Substitutions in a minibinder against a GIY-YIG nuclease family protein

The target is a GIY-YIG nuclease family protein from Aerophobetes bacterium.

Target sequence: MGAEKRIKQAKGVYALFILIKKDISVKVGALGVIKFRKGSYVYIGSAQKGIKGRIMRHMRRKKKKFWHIDYLLAQRPVEIEKIICKEAKKEEECKLARALTKFGEPIRGFGCSDCYCESHLFRIKEQYVSGGIDVF

Starting binder: MKKIEDLTEEEAWEALLLIALNAQRRGFTEEDIKLAAKILLNVGKSGRAIYDVPAGKLVLEYDAEKKKIIN

Folding the sequences together gives this model.
């Protein structure tokens, strides 16, 4: 696939657009058990060794659980729908994650083991997932 | 609101997030792709990409050095 080869070059920040098809409770490492309501979620992460490799890893369900997101993505009702990525410094990850505050409610502490952000995972408000919202 | 050429990098990121949210359940339309391309052409660095996981394909990538969209 020629298109997939082009993604691999980027180092930076990515957004995973996640659909959770039903309410689930998940033990997320040291955060404990978190209840996730059915809905659309967005997760912000970064990859220093290449975004393609990181994205391919996220799409595999069977893998050693290392990040908070790994515990969530292992659940069968959880699917990645879209991915946006951009070149960015590691330090920009939190700034780009805070952009989600406009669109959703934080899952507090998720993805924040080494930063002071409120969250890197947000449940998106219904108004933004129904479609038809003008970007401008 | 703002015109595309007046967007900051953060605002462009927010706009791309919204385009992807709108497309999450229905897929990317031609209009979604055209809007995303206009945003990337006005604000981005190389390597910005939009990937549609159900379709298994790269929808849009921008090359800042050539100032052009790579499909």
């Amino acid at each position: 696939m020629g298109a997939e080869k082009r993604i691999k070059q980027a180092k930076g920040v990515y957004a995973l657009f996640i659909l959770i098809k039903k309410d689930i409770s998940v033990k997320v490492g040291a955060l404990g058990v978190i209840k996730f309501r059915k809905g659309s979620y967005v997760y912000i992460g970064s990859a220093q060794k290449g975004i393609k490799g990181r994205i391919m890893r996220h799409m595999r369900r069977k893998k050693k659980k290392f990040w908070h997101i790994d515990y969530l993505l292992a659940q069968r009702p959880v699917e990645i729908e879209k991915i946006i990525c951009k070149e960015a410094k590691k330090e920009e990850e939190c700034k780009l994650a805070r952009a989600l505050t406009k669109f959703g409610e934080p899952i507090r502490g998720f993805g924040c083991s080494d930063c002071y952000c409120e969250s890197h995972l947000f449940r998106i408000k219904e108004q933004y997932v129904s479609g038809g919202i003008d970007v401008f | 609101m703002k015109k595309i050429e007046d967007l900051t990098e953060e605002e462009a990121w927010e706009a791309l997030l919204l385009i992807a949210l709108n497309a999450q359940r229905r897929g990317f339309t031609e209009e979604d792709i055209k809007l995303a391309a206009k945003i990337l052409l006005n604000v981005g660095k190389s390597g910005r990409a939009i990937y549609d996981v159900p379709a298994g394909k790269l929808v849009l990538e921008y090359d800042a050095e050539k100032k052009k969209i790579i499909n």

Every structure and binding outcome here comes from computational prediction, not measurement.

1. Q: Is tighter or looser binding predicted after the binder substitutions M1T and E14R? A: Looser, so the starting binder remains the parent sequence. M1, at the binder's tip, rests on target F136, and E14, in the first helix, forms a salt bridge with target K102. Arginine could repel that lysine, but the candidate has no reliable pose, and neither substitution is tested alone.

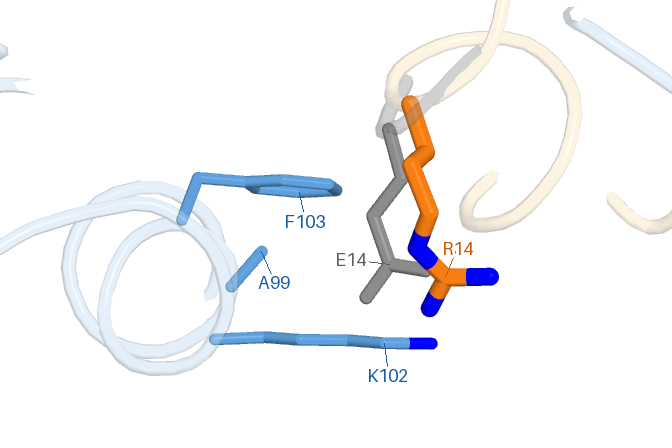
E14R near target A99, K102 and F103, with the old side chain gray, the new orange and target residues blue. Only one of the repeated predictions is pictured each time, with dashes for its possible hydrogen bonds; only those that persist from model to model count as bonds in the text.

2. Q: May I ask whether S46E reduces the binder's predicted hold? A: No, the hold becomes far firmer, and this is the new parent sequence. The loop serine only grazes target E87. Glutamate packs against it and pairs with target K86, despite the like charge of target E92 nearby. Binder G47 also gains a hydrogen bond to target E87, so the longer side chain may help seat the whole loop.

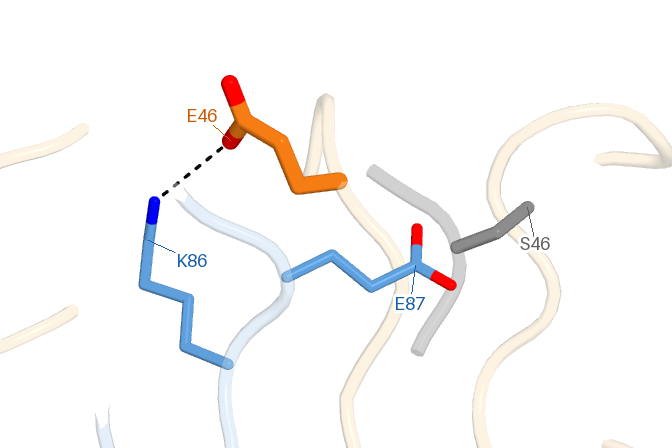
S46E beside target K86 and E87, with the old binder overlaid on the new pose.

3. Q: Does R48F render the binder less effective in the model? A: No, more effective, and it is carried forward. In the first strand, arginine puts a positive charge beside target K86. Phenylalanine keeps the packing there and adds target I84, so relief of repulsion and extra hydrophobic contact plausibly both help.

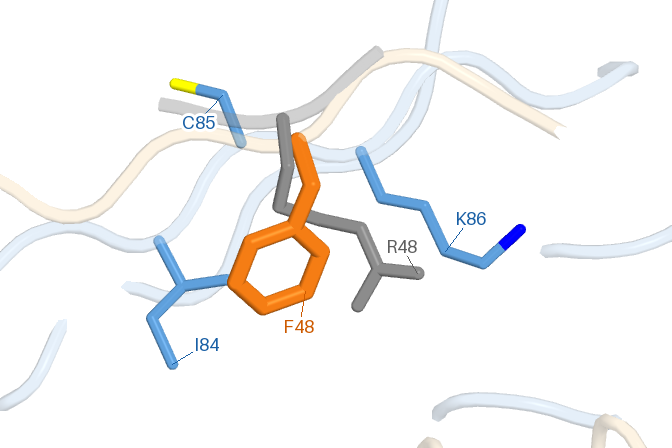
R48F with target I84, C85 and K86.

4. Q: Is the F48Y, Y51I candidate predicted to be the better binder? A: No, far worse, and no dependable pose emerges. In the parent's first strand, F48 covers target I84 and K86, while Y51 packs against target I83 and C85 and hydrogen-bonds to the backbone of target R6 and K8. Isoleucine lacks that ring and hydroxyl, although the new hydroxyl at 48 could also be responsible.

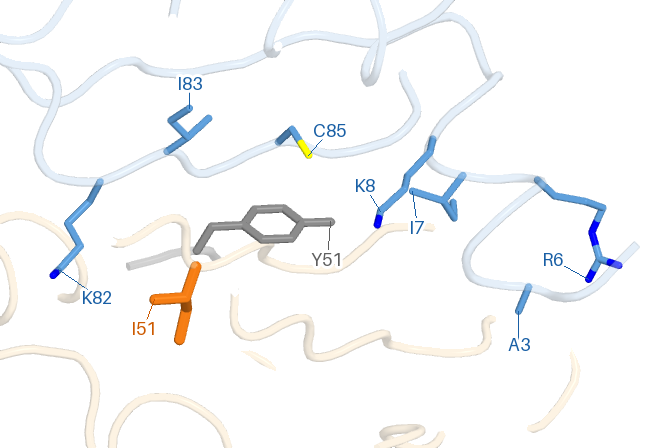
Y51I among target R6, I7, K8, I83 and C85.

5. Q: Should we expect tighter or looser binding after M1Y and E14A? A: Looser. Neither residue at position 1 makes a lasting contact. Alanine at 14 touches target F103 but gives up the salt bridge to target K102, the likelier cause, though the pairing leaves this unproven.

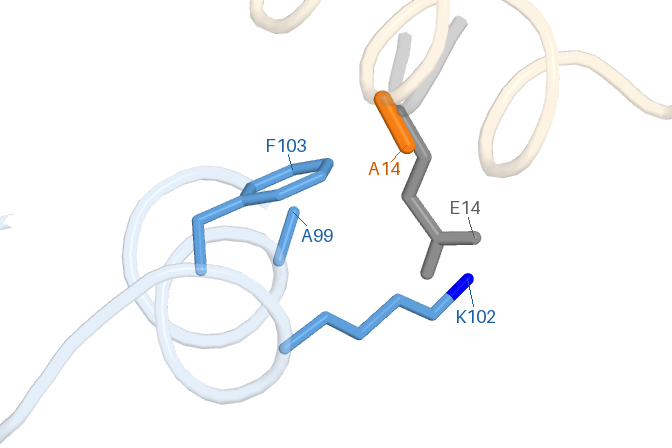
E14A beside target A99, K102 and F103.

6. Q: Do L17P and P54N weaken the computed hold? A: Yes, greatly, leaving no trustworthy pose. Binder L17 normally lies against target L100 and F103, and loop residue P54 against target E81. Proline removes a backbone hydrogen-bond donor and may distort the first helix, but P54N could contribute too.

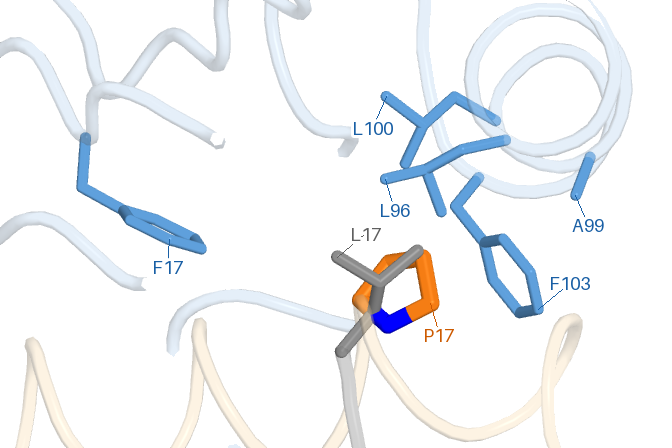
L17P facing target F17, L100 and F103.

7. Q: Does N22D make the binder less effective in the prediction? A: Yes, less effective. This first-helix asparagine touches target G131 and hydrogen-bonds to the backbone of target I133. Aspartate, with no side-chain donor, merely brushes target Y128. Binder L17 and L21 also leave target F103, suggesting that the helix shifts.

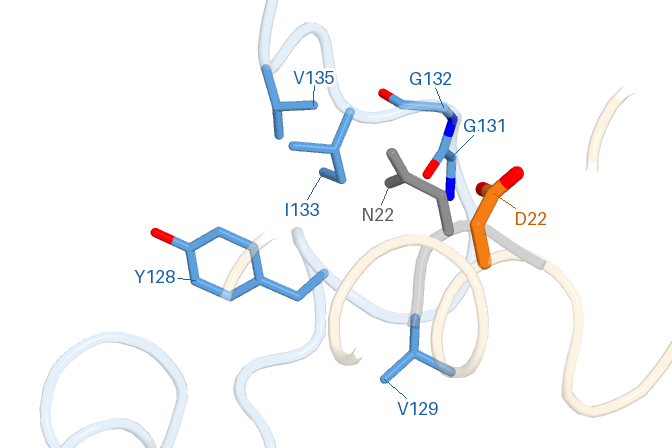
N22D near target Y128, G131 and I133.

8. Q: Is G47N predicted to give the better binder? A: No, a comparable one, and the parent sequence stays. Both loop residues bond backbone to backbone with target E87. Asparagine's side chain offers another hydrogen bond to it, but glycine's backbone already makes one, so little seems gained.

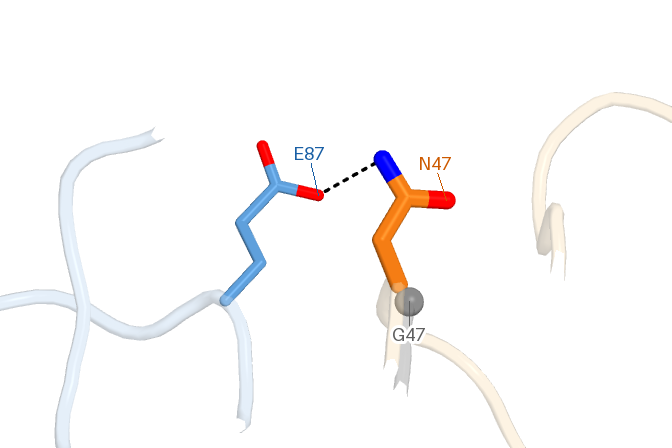
G47N next to target E87.

9. Q: Is the modelled binding tighter or looser after L58M? A: Looser. Leucine in the second strand leans on target R6, whereas the more flexible methionine finds no stable partner. Other contacts come and go, including a loss of binder L17 against target L100, so the cause may extend beyond this position.

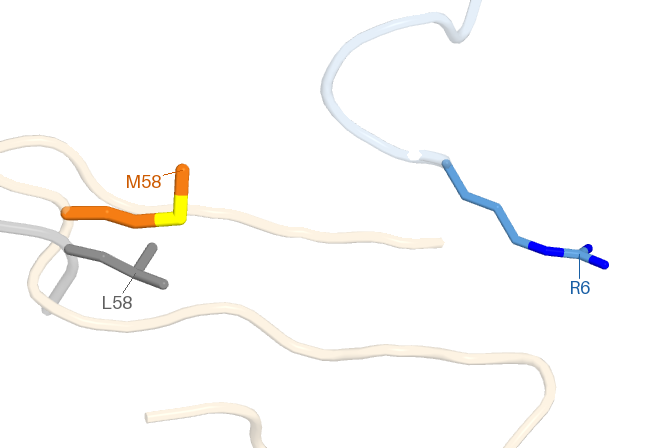
L58M near target R6.

10. Q: Might E46H reduce the predicted hold? A: No, it is essentially unaffected, and glutamate stays. Histidine loses the salt bridge with target K86 but still packs on target E87. That suggests reaching E87 matters more to this loop than carrying a negative charge.

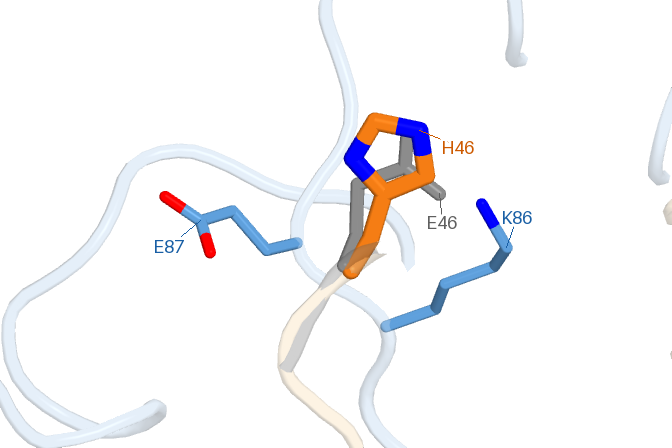
E46H beside target K86 and E87.

11. Q: Do F28L and D52E leave the binder less effective in the model? A: Yes, much less. Both loop residues at 28 contact target K82, and both acids at strand position 52 only skim target E81, so the direct contacts explain little. Binder Y51 loses packing on target I7 and I83, and binder P54 on target E81. The strand may be unsettled, by either substitution or both.

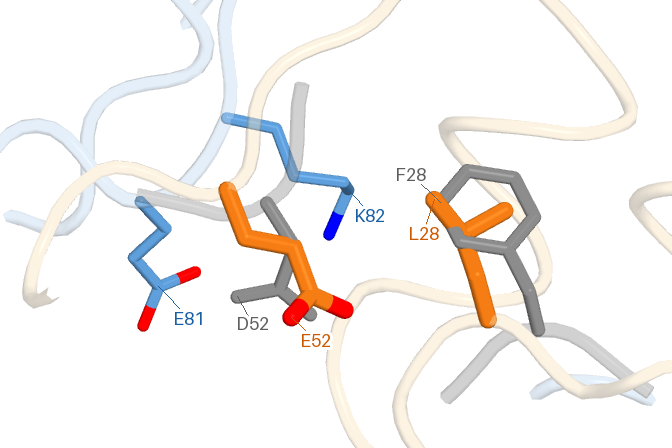
F28L and D52E with target E81 and K82.

12. Q: Is the L18I candidate predicted to bind better? A: No, worse. Both first-helix residues touch target F103, I133 and V135, so their partners do not explain the difference. Isoleucine branches close to the backbone and suits helices less well, which may be why neighboring L17 loses target F103.

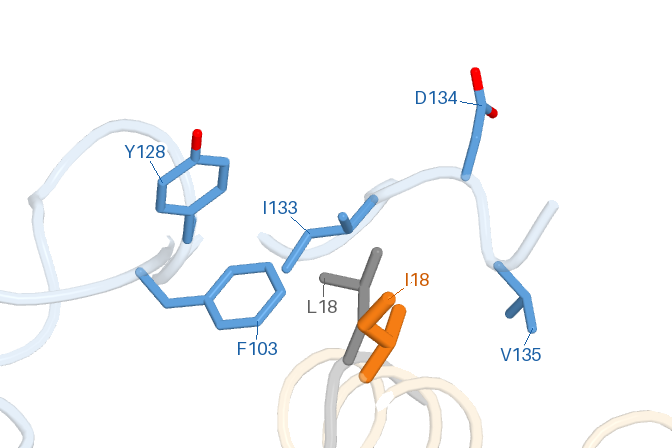
L18I against target F103, I133 and V135.

13. Q: Do the predictions show tighter or looser binding after Q24M and A49S? A: Tighter, and both enter the parent sequence. In the first helix, glutamine packs only on target V129, while methionine also reaches target F17 and E81. Strand position 49 keeps its backbone bond to target C85. The added nonpolar contact at 24 is an appealing explanation, but the two effects cannot be separated.

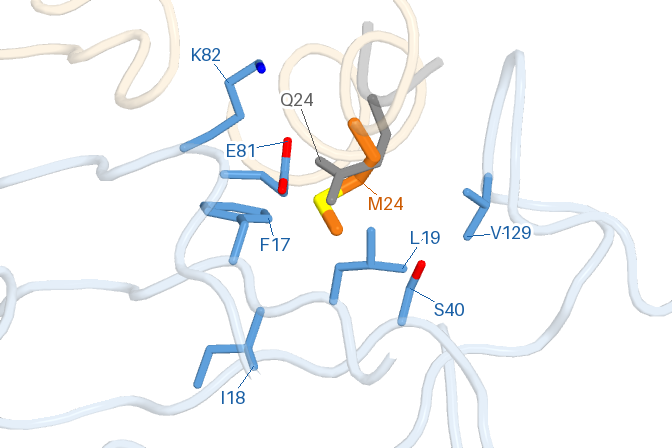
Q24M with target F17, E81 and V129.

14. Q: Does L18Y lessen the expected hold? A: No, it is about the same, so leucine stays. In the current parent, this helix position meets target F103 and Y128, and tyrosine does likewise. There appears to be room for a ring, without any clear reward.

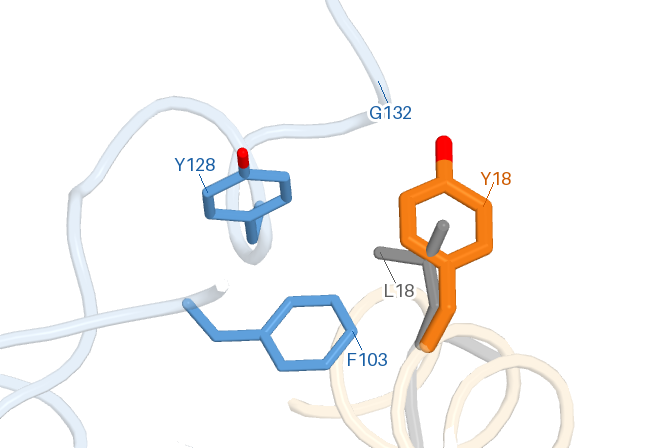
L18Y beside target F103 and Y128.

15. Q: Does L17Q render the binder less effective, as computed? A: Yes, less effective. From the first helix, leucine contacts target F17, L100 and F103. Glutamine keeps only F17, and binder L21 also loses target F103. A polar amide seems ill suited to this oily patch.

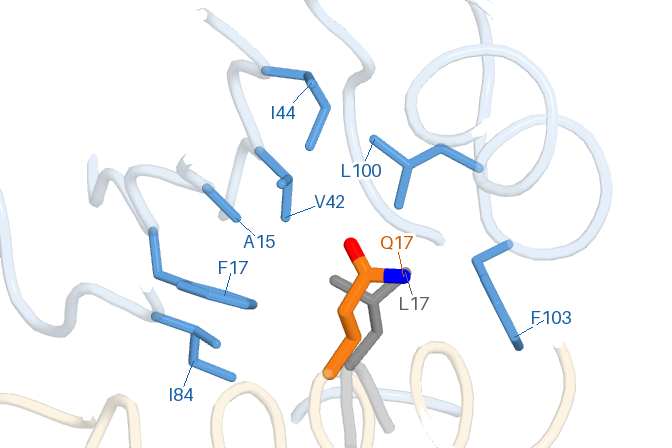
L17Q among target F17, L100 and F103.

16. Q: Is the N22D, P54A candidate predicted to be the better binder? A: No, worse. Helix position 22 now makes only glancing contact with either residue, and alanine at loop position 54 trades packing on target E81 for a backbone bond. Binder L17 and L21 lose target F103, as with N22D alone, which casts suspicion on the aspartate without clearing P54A.

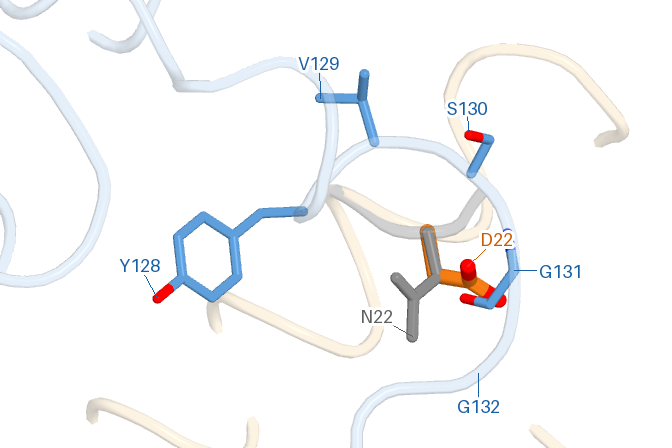
N22D near target Y128, S130, G131 and G132.

17. Q: Is tighter or looser binding expected after N22T and A23E? A: Looser. Old and new residues at both helix positions hardly reach the target, so their contacts give no clear reason. Binder A20, L21 and D52 lose packing on target I84, Y128 and K82 respectively, perhaps through a shift caused by either substitution.

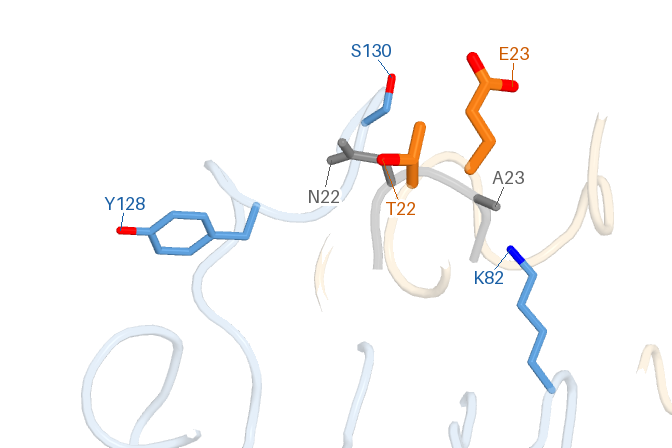
N22T and A23E near target K82, Y128 and S130.

18. Q: Would W13Y reduce the predicted hold? A: Yes, the hold is reduced. This first-helix tryptophan spans target A15, I84, K86 and L96 and hydrogen-bonds to the backbone of L96. Tyrosine retains only K86, while binder L17 loses target L100 and F103. The smaller ring probably cannot fill the site or reproduce that bond.

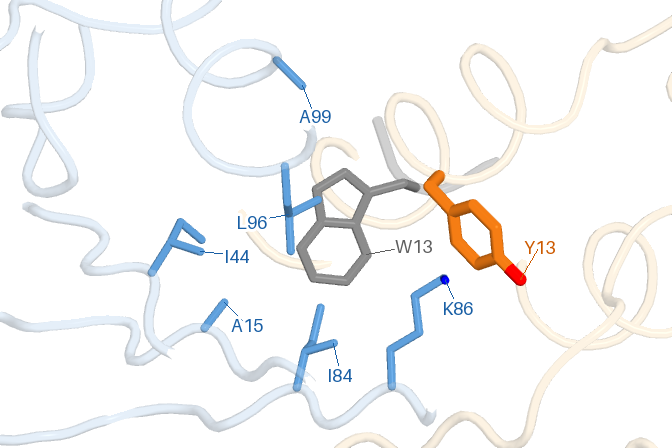
W13Y among target A15, I84, K86 and L96.

The best design overall is candidate 13, which carries Q24M, S46E, R48F and A49S and is predicted to bind far better than the starting binder.

Final binder: MKKIEDLTEEEAWEALLLIALNAMRRGFTEEDIKLAAKILLNVGKEGFSIYDVPAGKLVLEYDAEKKKIIN

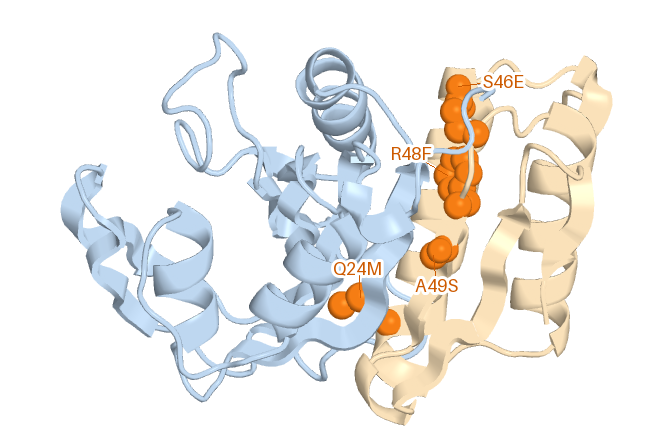
The final complex, with the target pale blue, the binder pale orange and the substituted side chains as orange spheres.

So what does this target want? The predictions favor a helix presenting nonpolar side chains to target F17, I84, L96, L100 and F103. That means tryptophan at binder position 13, leucine at 17 and 21, leucine or tyrosine at 18, and probably methionine at 24. Glutamate at 14 supplies a partner for target K102.

They also favor a strand and flanking loops whose backbone, at binder positions 47, 49, 51 and 53, pairs with target E87, C85, I83 and E81. Along it, position 46 does well with glutamate or histidine reaching target E87, and 48 with phenylalanine covering target I84 and K86. Binder Y51 and V53 add packing, and D52 pairs with target K82.

The models argue against arginine at binder position 48, a smaller ring at 13, a polar residue at 17, isoleucine at 18, aspartate at 22 and methionine at 58. Proline at 17 and substitutions at 14, 28, 51 and 52 also deserve caution, although these fare poorly only in pairs that leave the cause uncertain.